# Design review: a nanobody against a mitofilin family membrane protein

The target is a mitofilin family membrane protein from unclassified *Sphingopyxis*; the sequence shown may be only one domain of it. The binder is a nanobody, a single antibody domain. It covers a surface built mainly from two helices, with a short loop beside them. Acidic side chains dominate this surface, with a few greasy residues between them and an occasional arginine.

Every structure and every outcome described here is computed, not measured at the bench; whether any of these designs really binds is unknown.

Target sequence: KAAPDGQPLLVAPVDGANALAARVAELEQRLSRITLEAESASGNASRAEGLLVAFAVRRALDRGLSLGYLDAQLRLRFGDDQPNAVKTIIDTSREPVTLEQLRAELDMLAPQLVGRDGDGNGSLWTGLRRELGELFVVRAAGTQSPRASERLDRARRYLGAGQADLAIAEVEAMPGATAATDWLIDARRYHEARRALDLIETAAILEPRDSPAAALAPKAAEPTPQRAIR

Starting nanobody: EVQLVESGGGLVQAGGSLRLSCVASGITVEDARLAWYRQPPGNERDWVATIRRDDIPYADSVKGRFTVSRDNAKNTLYLQMNSLEPEDTATYYCWDRKNRIWGQGTLVTVSS

The predicted pose of the binder on its target:
């Protein structure tokens, strides 16, 4: 239905302006939807990148390797939201502790841990070692304490099951625990690093807070007061 | 190949001092996790001290008397032993935790 006013229909007064306004509104709506889709994809990519960094860090620590470039990526991705976990991981990475190392050293310490103090009485072996001021040689010939031996077996199982905190508790409760002071320092570092890694991985899955408007902006990319308040 | 060679052991009177050396090859002492252990005659090896990046923990029996240090230029770990007592008599070993390598040991005898 052409306008008979002798001008091109492109300049039609009210009807043409209304059609253009409707087209502009449609284009704005499409642009808003594309913007939301782009923000959602950017958030998913950011989450995936965070997970990849977290997994690479765990792998490096599990193999006793330095973080290298992962140090910077860890700080960049998680330093603001998880400052303590990042610090723990980086500090641990400077002297890595592996599960294989903890197991091997626990086995090496086993005779000292179970001791000759089956009842916790120092008068047997601990007293003899402490009072050795002569050239006498005291051979460790006592019977292992059944309680201490069972604790050692549990500590080994907990360590193999990835439950370092429980392994630490068993070793600390043993009569020979002072011989394991160095081991306990490493076991605690290992445990705290694993906790820190779990926190980082959880944060990578659940965060980031990229755009509060992404889920609530049906028309525009920018948050509006009515929609952003929700 | 990783090797650790201890030296500096000998006979000393109670109250005396000795400094043990552990020369490393195949690893860099600055980067390594090294420890001192000792084995009294007829007994198990006992932990003495470990040099860590930020700390040097010592066994209670030697705290205040023994000091661990290193010389990165000579790739050597040291154990300074002061106020020695007869109970310190043992073969002293350097231990590389990462590679699970022991040195051959150096005997320290402290006489009354």
């Amino acid at each position: 239905k052409a306008a008979p006013d002798g001008q091109p229909l492109l300049v039609a007064p009210v009807d043409g302006a209304n059609a253009l306004a409707a087209r502009v509104a449609e284009l704005e709506q499409r642009l808003s939807r594309i913007t939301l889709e782009a923000e959602s994809a950017s958030g998913n990519a950011s989450r995936a990148e965070g997970l990849l960094v977290a997994f690479a860090v765990r792998r490096a620590l599990d193999r006793g390797l330095s973080l290298g470039y992962l140090d910077a990526q860890l700080r960049l991705r998680f330093g603001d939201d998880q400052p303590n976990a990042v610090k723990t991981i980086i500090d641990t990475s400077r002297e890595p502790v592996t599960l294989e190392q903890l197991r091997a050293e626990l086995d090496m310490l086993a005779p000292q841990l179970v001791g000759r103090d089956g009842d916790g009485n120092g008068s047997l072996w601990t007293g003899l070692r402490r009072e050795l001021g002569e050239l006498f040689v005291v051979r460790a010939a006592g019977t292992q304490s059944p309680r201490a031996s069972e604790r050692l077996d549990r500590a080994r199982r907990y360590l193999g099951a990835g439950q370092a905190d429980l392994a630490i508790a068993e070793v600390e409760a043993m009569p020979g625990a002072t011989a394991a002071t160095d081991w306990l320092i490493d076991a605690r570092r290992y445990h705290e690093a694993r906790r820190a890694l779990d926190l980082i991985e959880t944060a990578a899955i659940l965060e980031p807070r990229d755009s509060p408007a992404a889920a609530l902006a049906p028309k525009a990319a920018e948050p509006t007061p009515q929609r952003a308040i929700r | 190949e990783v090797q650790l060679v201890e030296s500096g052991g000998g006979l000393v009177q109670a109250g005396g001092s000795l400094r043990l050396s552990c020369v490393a090859s195949g690893i860099t002492v600055e980067d390594a996790r090294l420890a001192w252990y000792r084995q009294p005659p007829g007994n198990e090896r006992d932990w003495v001290a470990t040099i860590r990046r930020d700390d040097i923990p010592y066994a209670d029996s030697v705290k205040g008397r023994f000091t661990v240090s290193r010389d990165n230029a000579k790739n050597t770990l040291y154990l300074q032993m002061n106020s020695l007592e007869p109970e310190d008599t043992a073969t002293y070993y350097c231990w590389d935790r990462k590679n699970r390598i022991w040195g051959q040991g150096t005997l320290v005898t402290v006489s009354s």

Both chains are numbered sequentially from the first residue shown, so the nanobody numbers do not follow an antibody scheme.

On the target, the first helix presents Glu100, Gln101, Ala104, Glu105, Met108 and Leu109, and the second presents Thr181, Asp182, Ile185, Asp186 and Arg189. Glu95 and Pro96 lie in the loop. In the starting nanobody, Arg33 (CDR1), Arg52 (CDR2) and Arg97 (CDR3) form salt bridges with the target's acids. Trp95 (CDR3) and the framework residues Tyr37 and Trp102 rest against the target's Met108. Each variant below is compared with the incumbent, meaning the best design so far.

## P57N + R100M

This variant is predicted to bind better than the starting design, and it becomes the incumbent. In CDR2, Pro57 sits against the target's Ile185, whereas Asn57 sits against Thr181. In CDR3, Arg100 lies over the target's Ala104, and Met100 lies over Glu100 and Gln101 instead. The nanobody also shifts, and its Trp47 trades contacts with Thr181 and Asp182 for new ones with Leu109 and Ala179. A plausible reason for the gain is that the large, greasy Trp47 finds more nonpolar company, but the two mutations arrive together and neither can be credited alone.

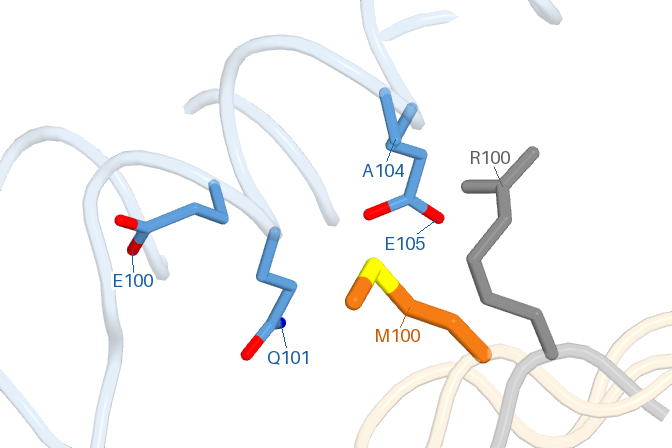
Close-up of R100M, with the old side chain in gray, the new one in orange and the target's Glu100, Gln101, Ala104 and Glu105 in blue. Dashes in these pictures mark polar contacts in a single prediction; the text counts only contacts that most of the models share.

## R33K + R53I

The double variant is predicted to bind worse, so the incumbent stays. Before the change, the side chain of Arg33 hydrogen-bonds to the backbone of the target's Pro96 and forms a salt bridge with Asp186, while Arg53 in CDR2 pairs with Glu95. Lys33 keeps a positive charge and reaches both Asp182 and Asp186, but the hydrogen bond to Pro96 is gone. Ile53 makes only slight contact with Arg94 and Glu95. An uncharged isoleucine cannot replace a salt bridge to Glu95, which may explain part of the loss; how much belongs to each mutation is not resolved.

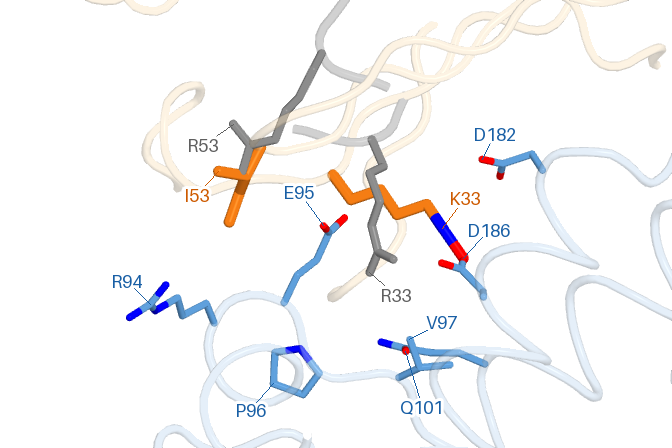
Close-up of R33K and R53I with the target's Arg94, Glu95, Pro96, Val97, Gln101, Asp182 and Asp186.

## N57I

Changing this one CDR2 residue gives a variant that is predicted to bind worse, and the incumbent is kept. Asn57 rests on the target's Thr181, and so does Ile57. Elsewhere, Arg33 even gains a salt bridge with Asp182. The listed contacts therefore do not explain the loss.

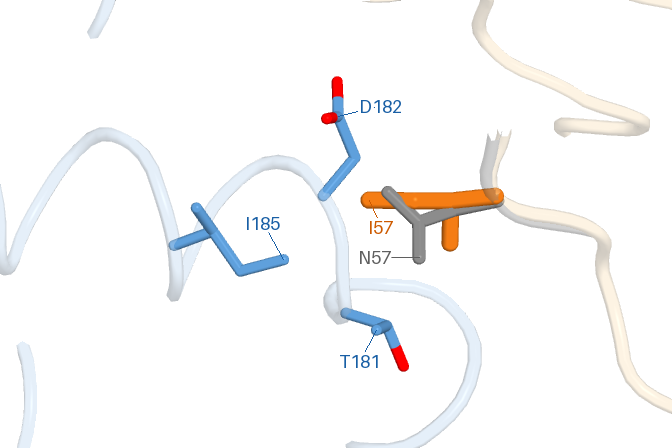
Close-up of N57I, the old binder laid onto the new pose, with the target's Thr181, Asp182 and Ile185.

## D55R

With this mutation the nanobody is predicted to bind better, and the variant becomes the new incumbent. Asp55, in CDR2, has no lasting contact with the target. Arg55 forms a salt bridge with the target's Asp182 and lies against Ile185. The likely reason is charge: an acid facing an acidic surface gives way to a base that can pair with it. The pose shifts too, so the benefit may not be purely local. Arg33 gains salt bridges with Glu105 and Asp182, while Arg53 loses its salt bridge with Glu95.

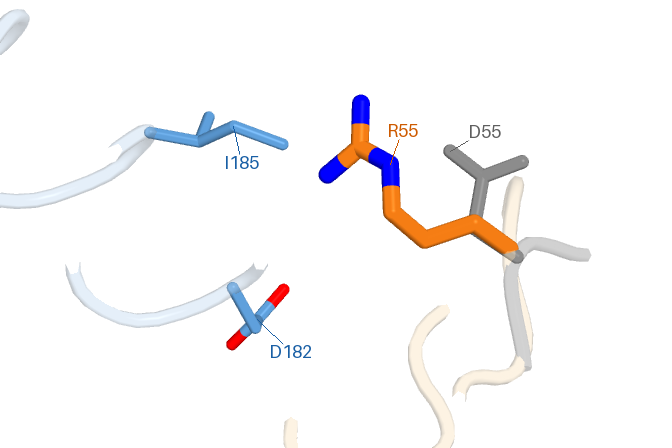
Close-up of D55R, the old binder laid onto the new pose, with the target's Asp182 and Ile185.

## R33N + N57R

Moving an arginine's charge from CDR1 to CDR2 yields a variant that is predicted to bind worse, and the incumbent stands. Arg33 holds salt bridges with three target acids, Glu105, Asp182 and Asp186; Asn33 holds no steady contact at all. In exchange, Arg57 touches Thr181 and pairs with Asp182, where Asn57 has only a light contact. The new charge probably does not repay the loss of three pairings. The pose also shifts, and the backbone hydrogen bond from Lys98 to the target's Gln101 disappears.

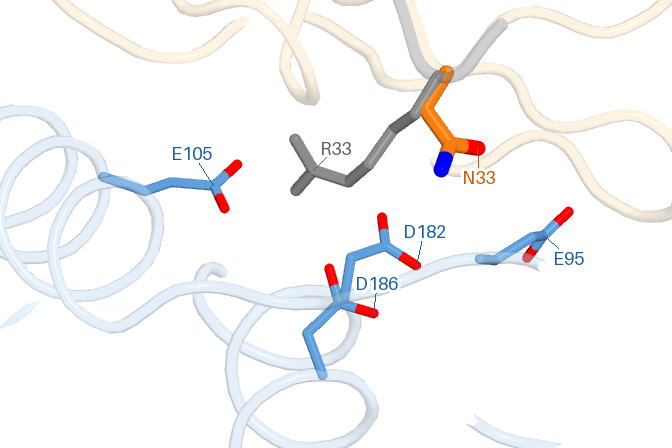
Close-up of R33N with the target's Glu95, Glu105, Asp182 and Asp186.

## R52I

Here again the variant is predicted to bind worse, leaving the incumbent in place. Arg52, in CDR2, forms salt bridges with the target's Glu95, Asp182 and Asp186. Ile52 keeps only a nonpolar contact with Asp182. As the pose shifts, Arg33 and Arg53 both pick up Glu95, but Arg33 gives up Glu105 and Asp182. Loss of charge at position 52 is a possible cause, though the rearrangement around it may matter as much.

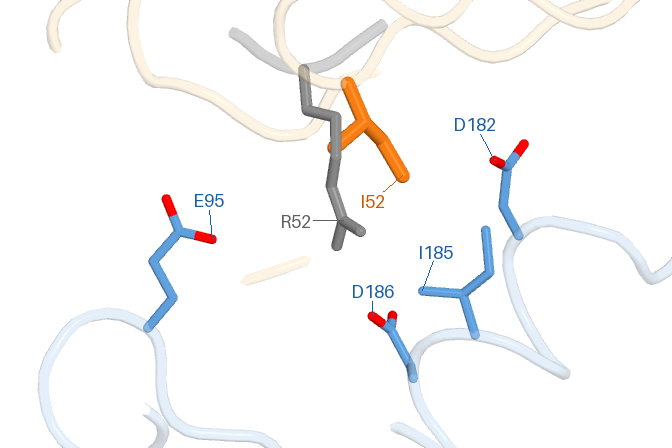
Close-up of R52I with the target's Glu95, Asp182, Ile185 and Asp186.

## N57L + K98N

Together these mutations give a variant that is predicted to bind far worse, and the incumbent is retained. In the incumbent, Asn57 lightly touches the target's Thr181 and Asp182, and the backbone of Lys98, in CDR3, hydrogen-bonds to Gln101. The model settles on no reliable placement for the variant, so its new contacts cannot be read and the cause stays open. Nor can the damage be divided between the two positions.

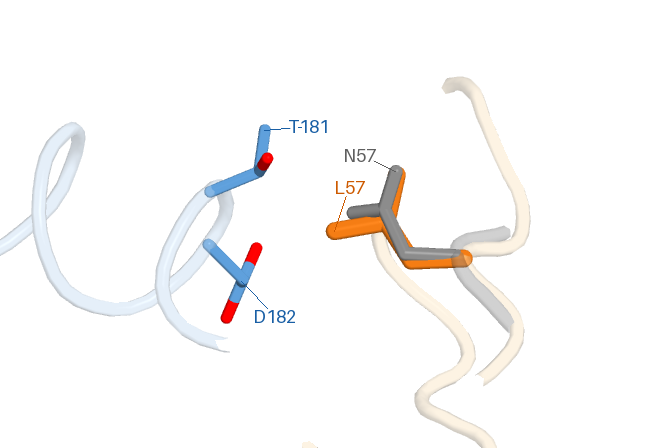
Close-up of N57L, the variant laid onto the earlier design's pose, with the target's Thr181 and Asp182.

## N57Y + M100Q

This pair produces a variant that is predicted to bind far worse, so the incumbent remains. The nanobody adopts a different pose. Tyr57 now lies against the target's Ala104, Glu105 and Met108 and hydrogen-bonds to Glu105, far more contact than Asn57 makes. Gln100 hydrogen-bonds to the backbone of Arg94, while the contacts of Met100 with Glu100 and Gln101 are lost. The bulky tyrosine may not fit the original arrangement, but the paired change leaves that unproven. Richer contacts at one residue do not rescue the whole.

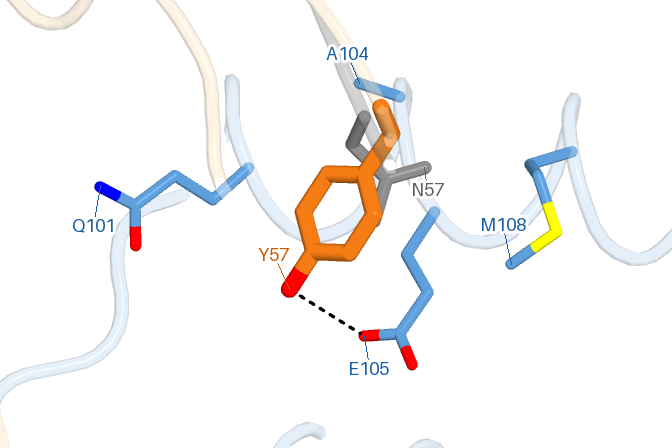
Close-up of N57Y, the old binder laid onto the new pose, with the target's Gln101, Ala104, Glu105 and Met108.

## R52L

The leucine variant is predicted to bind about equally well, and the incumbent is not replaced. Arg52 loses its salt bridges with the target's Glu95, Asp182 and Asp186, and Leu52 finds no steady contact in their place. The pose shifts, and Arg33 also loses Asp182. The contacts alone would suggest a penalty, so they do not explain this result, nor why leucine fares differently from isoleucine here.

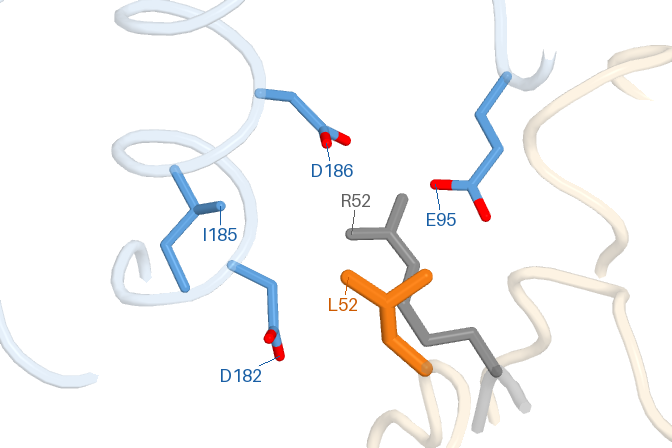
Close-up of R52L with the target's Glu95, Asp182, Ile185 and Asp186.

## R97Y

Swapping this CDR3 arginine for tyrosine gives a variant that is predicted to bind worse, and the incumbent holds. Arg97 forms salt bridges with the target's Glu95 and Asp186, makes a backbone hydrogen bond to Gln101, and lies against Gln101 and Glu105. Tyr97 keeps only the contact with Glu105. Tyrosine has no positive charge to offer the acids, which probably accounts for much of the loss.

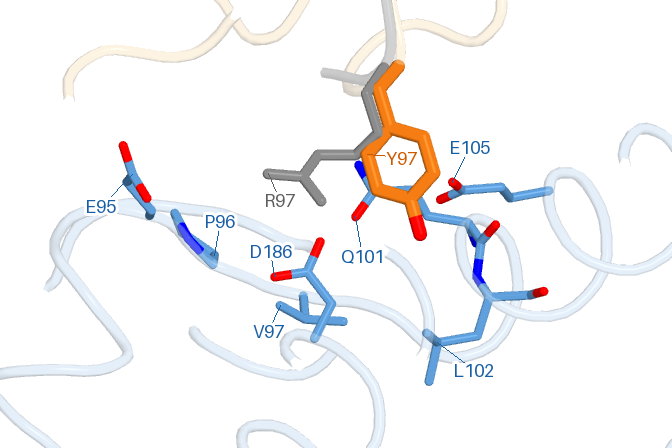
Close-up of R97Y with the target's Glu95, Pro96, Val97, Gln101, Leu102, Glu105 and Asp186.

## L34M + M100I

The combination is predicted to bind better and takes over as the incumbent. Residue 34, in CDR1, has no steady target contact as either leucine or methionine. At position 100, Ile100 keeps the contacts of Met100 with the target's Glu100 and Gln101 and adds Ala104. With a shift in pose, Tyr37 reaches Leu109 and the side chain of Arg45 hydrogen-bonds to the backbone of Asp107, although Arg33 and Arg52 each drop some salt bridges. The extra nonpolar contact with Ala104 is a reasonable partial explanation, but the variant does not separate the two mutations.

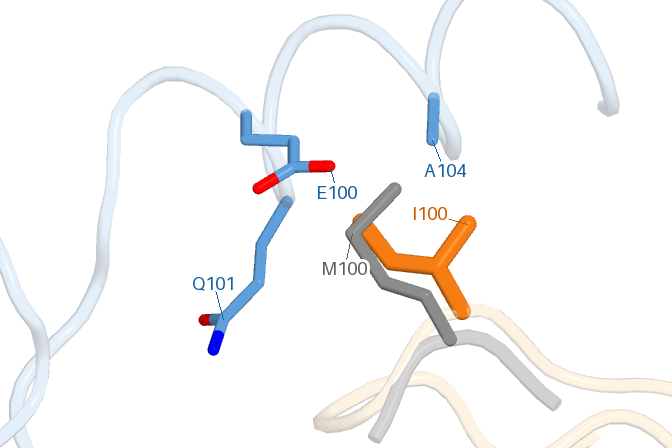
Close-up of M100I with the target's Glu100, Gln101 and Ala104.

## R52Y + R97G

Without these two arginines, the variant is predicted to bind far worse, and the incumbent is unchanged. Arg52 pairs with the target's Asp182 and Asp186, and Arg97 with Glu105 and Asp186. No dependable pose emerges for the variant, so there are no new contacts to interpret. Removing two positive charges from an acidic site is a likely contributor, with the share of each unknown.

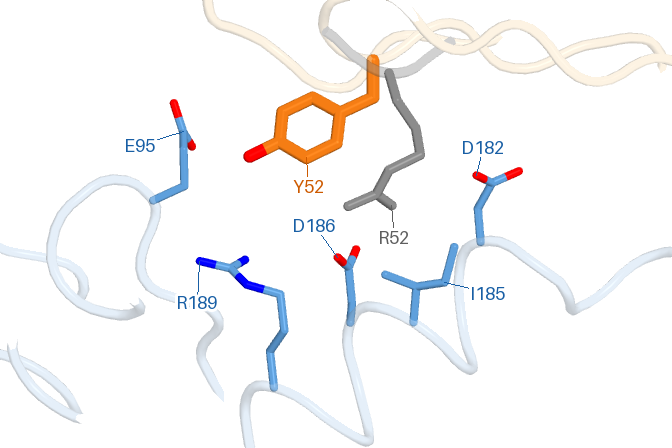
Close-up of R52Y, the variant laid onto the earlier design's pose, with the target's Glu95, Asp182, Ile185, Asp186 and Arg189.

## K98R + I100R

Adding arginine at both CDR3 positions gives a variant that is predicted to bind far worse, and the incumbent stays. Arg100 does form a salt bridge with the target's Glu100, but it loses the contacts that Ile100 has with Gln101 and Ala104. Arg98 has no steady contact, and the backbone hydrogen bond made at Lys98 is gone. The shifted pose also costs Tyr37 its contact with Leu109. One new charge pair probably does not offset these losses, whichever mutation starts them.

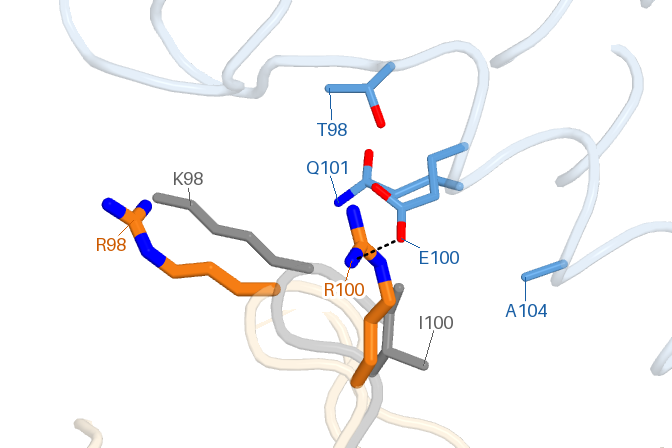
Close-up of I100R and K98R with the target's Thr98, Glu100, Gln101 and Ala104.

## N57I + W95Y

This variant is predicted to bind far worse, so the incumbent is carried forward unchanged. Trp95, in CDR3, lies against the target's Ala104 and Met108; Tyr95 touches Glu105 instead. Asn57 hydrogen-bonds to Asp182, whereas Ile57 only grazes Asp182 and Ile185. The smaller, more polar tyrosine probably serves the nonpolar patch less well, but the loss of the Asn57 hydrogen bond comes with it, so the blame is shared.

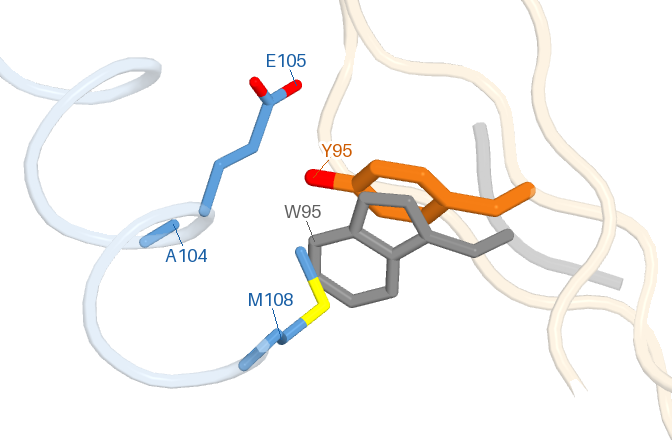
Close-up of W95Y with the target's Ala104, Glu105 and Met108.

## The final design

The best design is the L34M + M100I variant, which also carries P57N and D55R from earlier. It is predicted to bind far better than the starting nanobody, and its modelled interface is confident.

Final nanobody: EVQLVESGGGLVQAGGSLRLSCVASGITVEDARMAWYRQPPGNERDWVATIRRDRINYADSVKGRFTVSRDNAKNTLYLQMNSLEPEDTATYYCWDRKNIIWGQGTLVTVSS

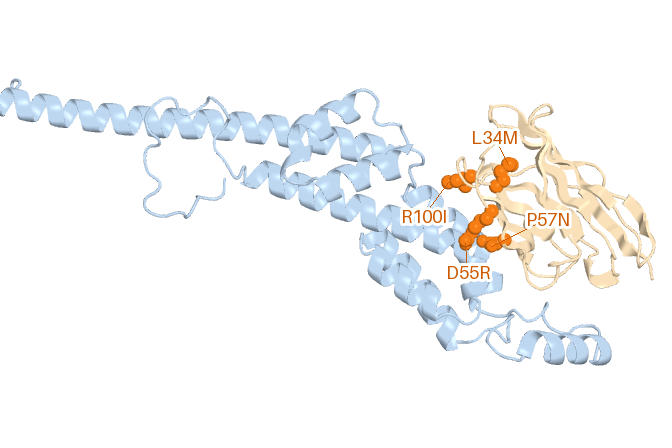
The whole final complex, with the target in pale blue, the binder in pale orange and the side chains that differ from the start as orange spheres.

## What this target wants from a binder

The predictions favor positive charge placed opposite the target's acids. Arg55 is the clearest case, since D55R alone brings a gain through Asp182. Arg97 also earns its place, because tyrosine there is worse on its own. Arg33 looks valuable, but both of its replacements came with a second mutation. Arg52 is less certain: isoleucine is worse, yet leucine is about equal. Charge is not welcome everywhere, as the losing variant with Arg98 and Arg100 shows.

Near the target's Gln101 and Ala104, the predictions favor a nonpolar side chain at position 100; methionine and then isoleucine appear in the improved designs, though always with a partner mutation. Trp95 is best kept against Ala104 and Met108, with the same caution. Asn57 is the safest choice beside Thr181 and Asp182: isoleucine alone is worse, and arginine, leucine and tyrosine all appear in losing pairs. Lys98 is also best left alone, as its contact with Gln101 comes from the backbone and both replacements sit in losing pairs.

Trp47, Tyr37 and Arg45 contribute framework contacts in the final model, but they were never varied, so their importance is untested. Above all, avoid judging a mutation by its own new contacts: several losing variants gain a salt bridge or hydrogen bond while the wider interface suffers.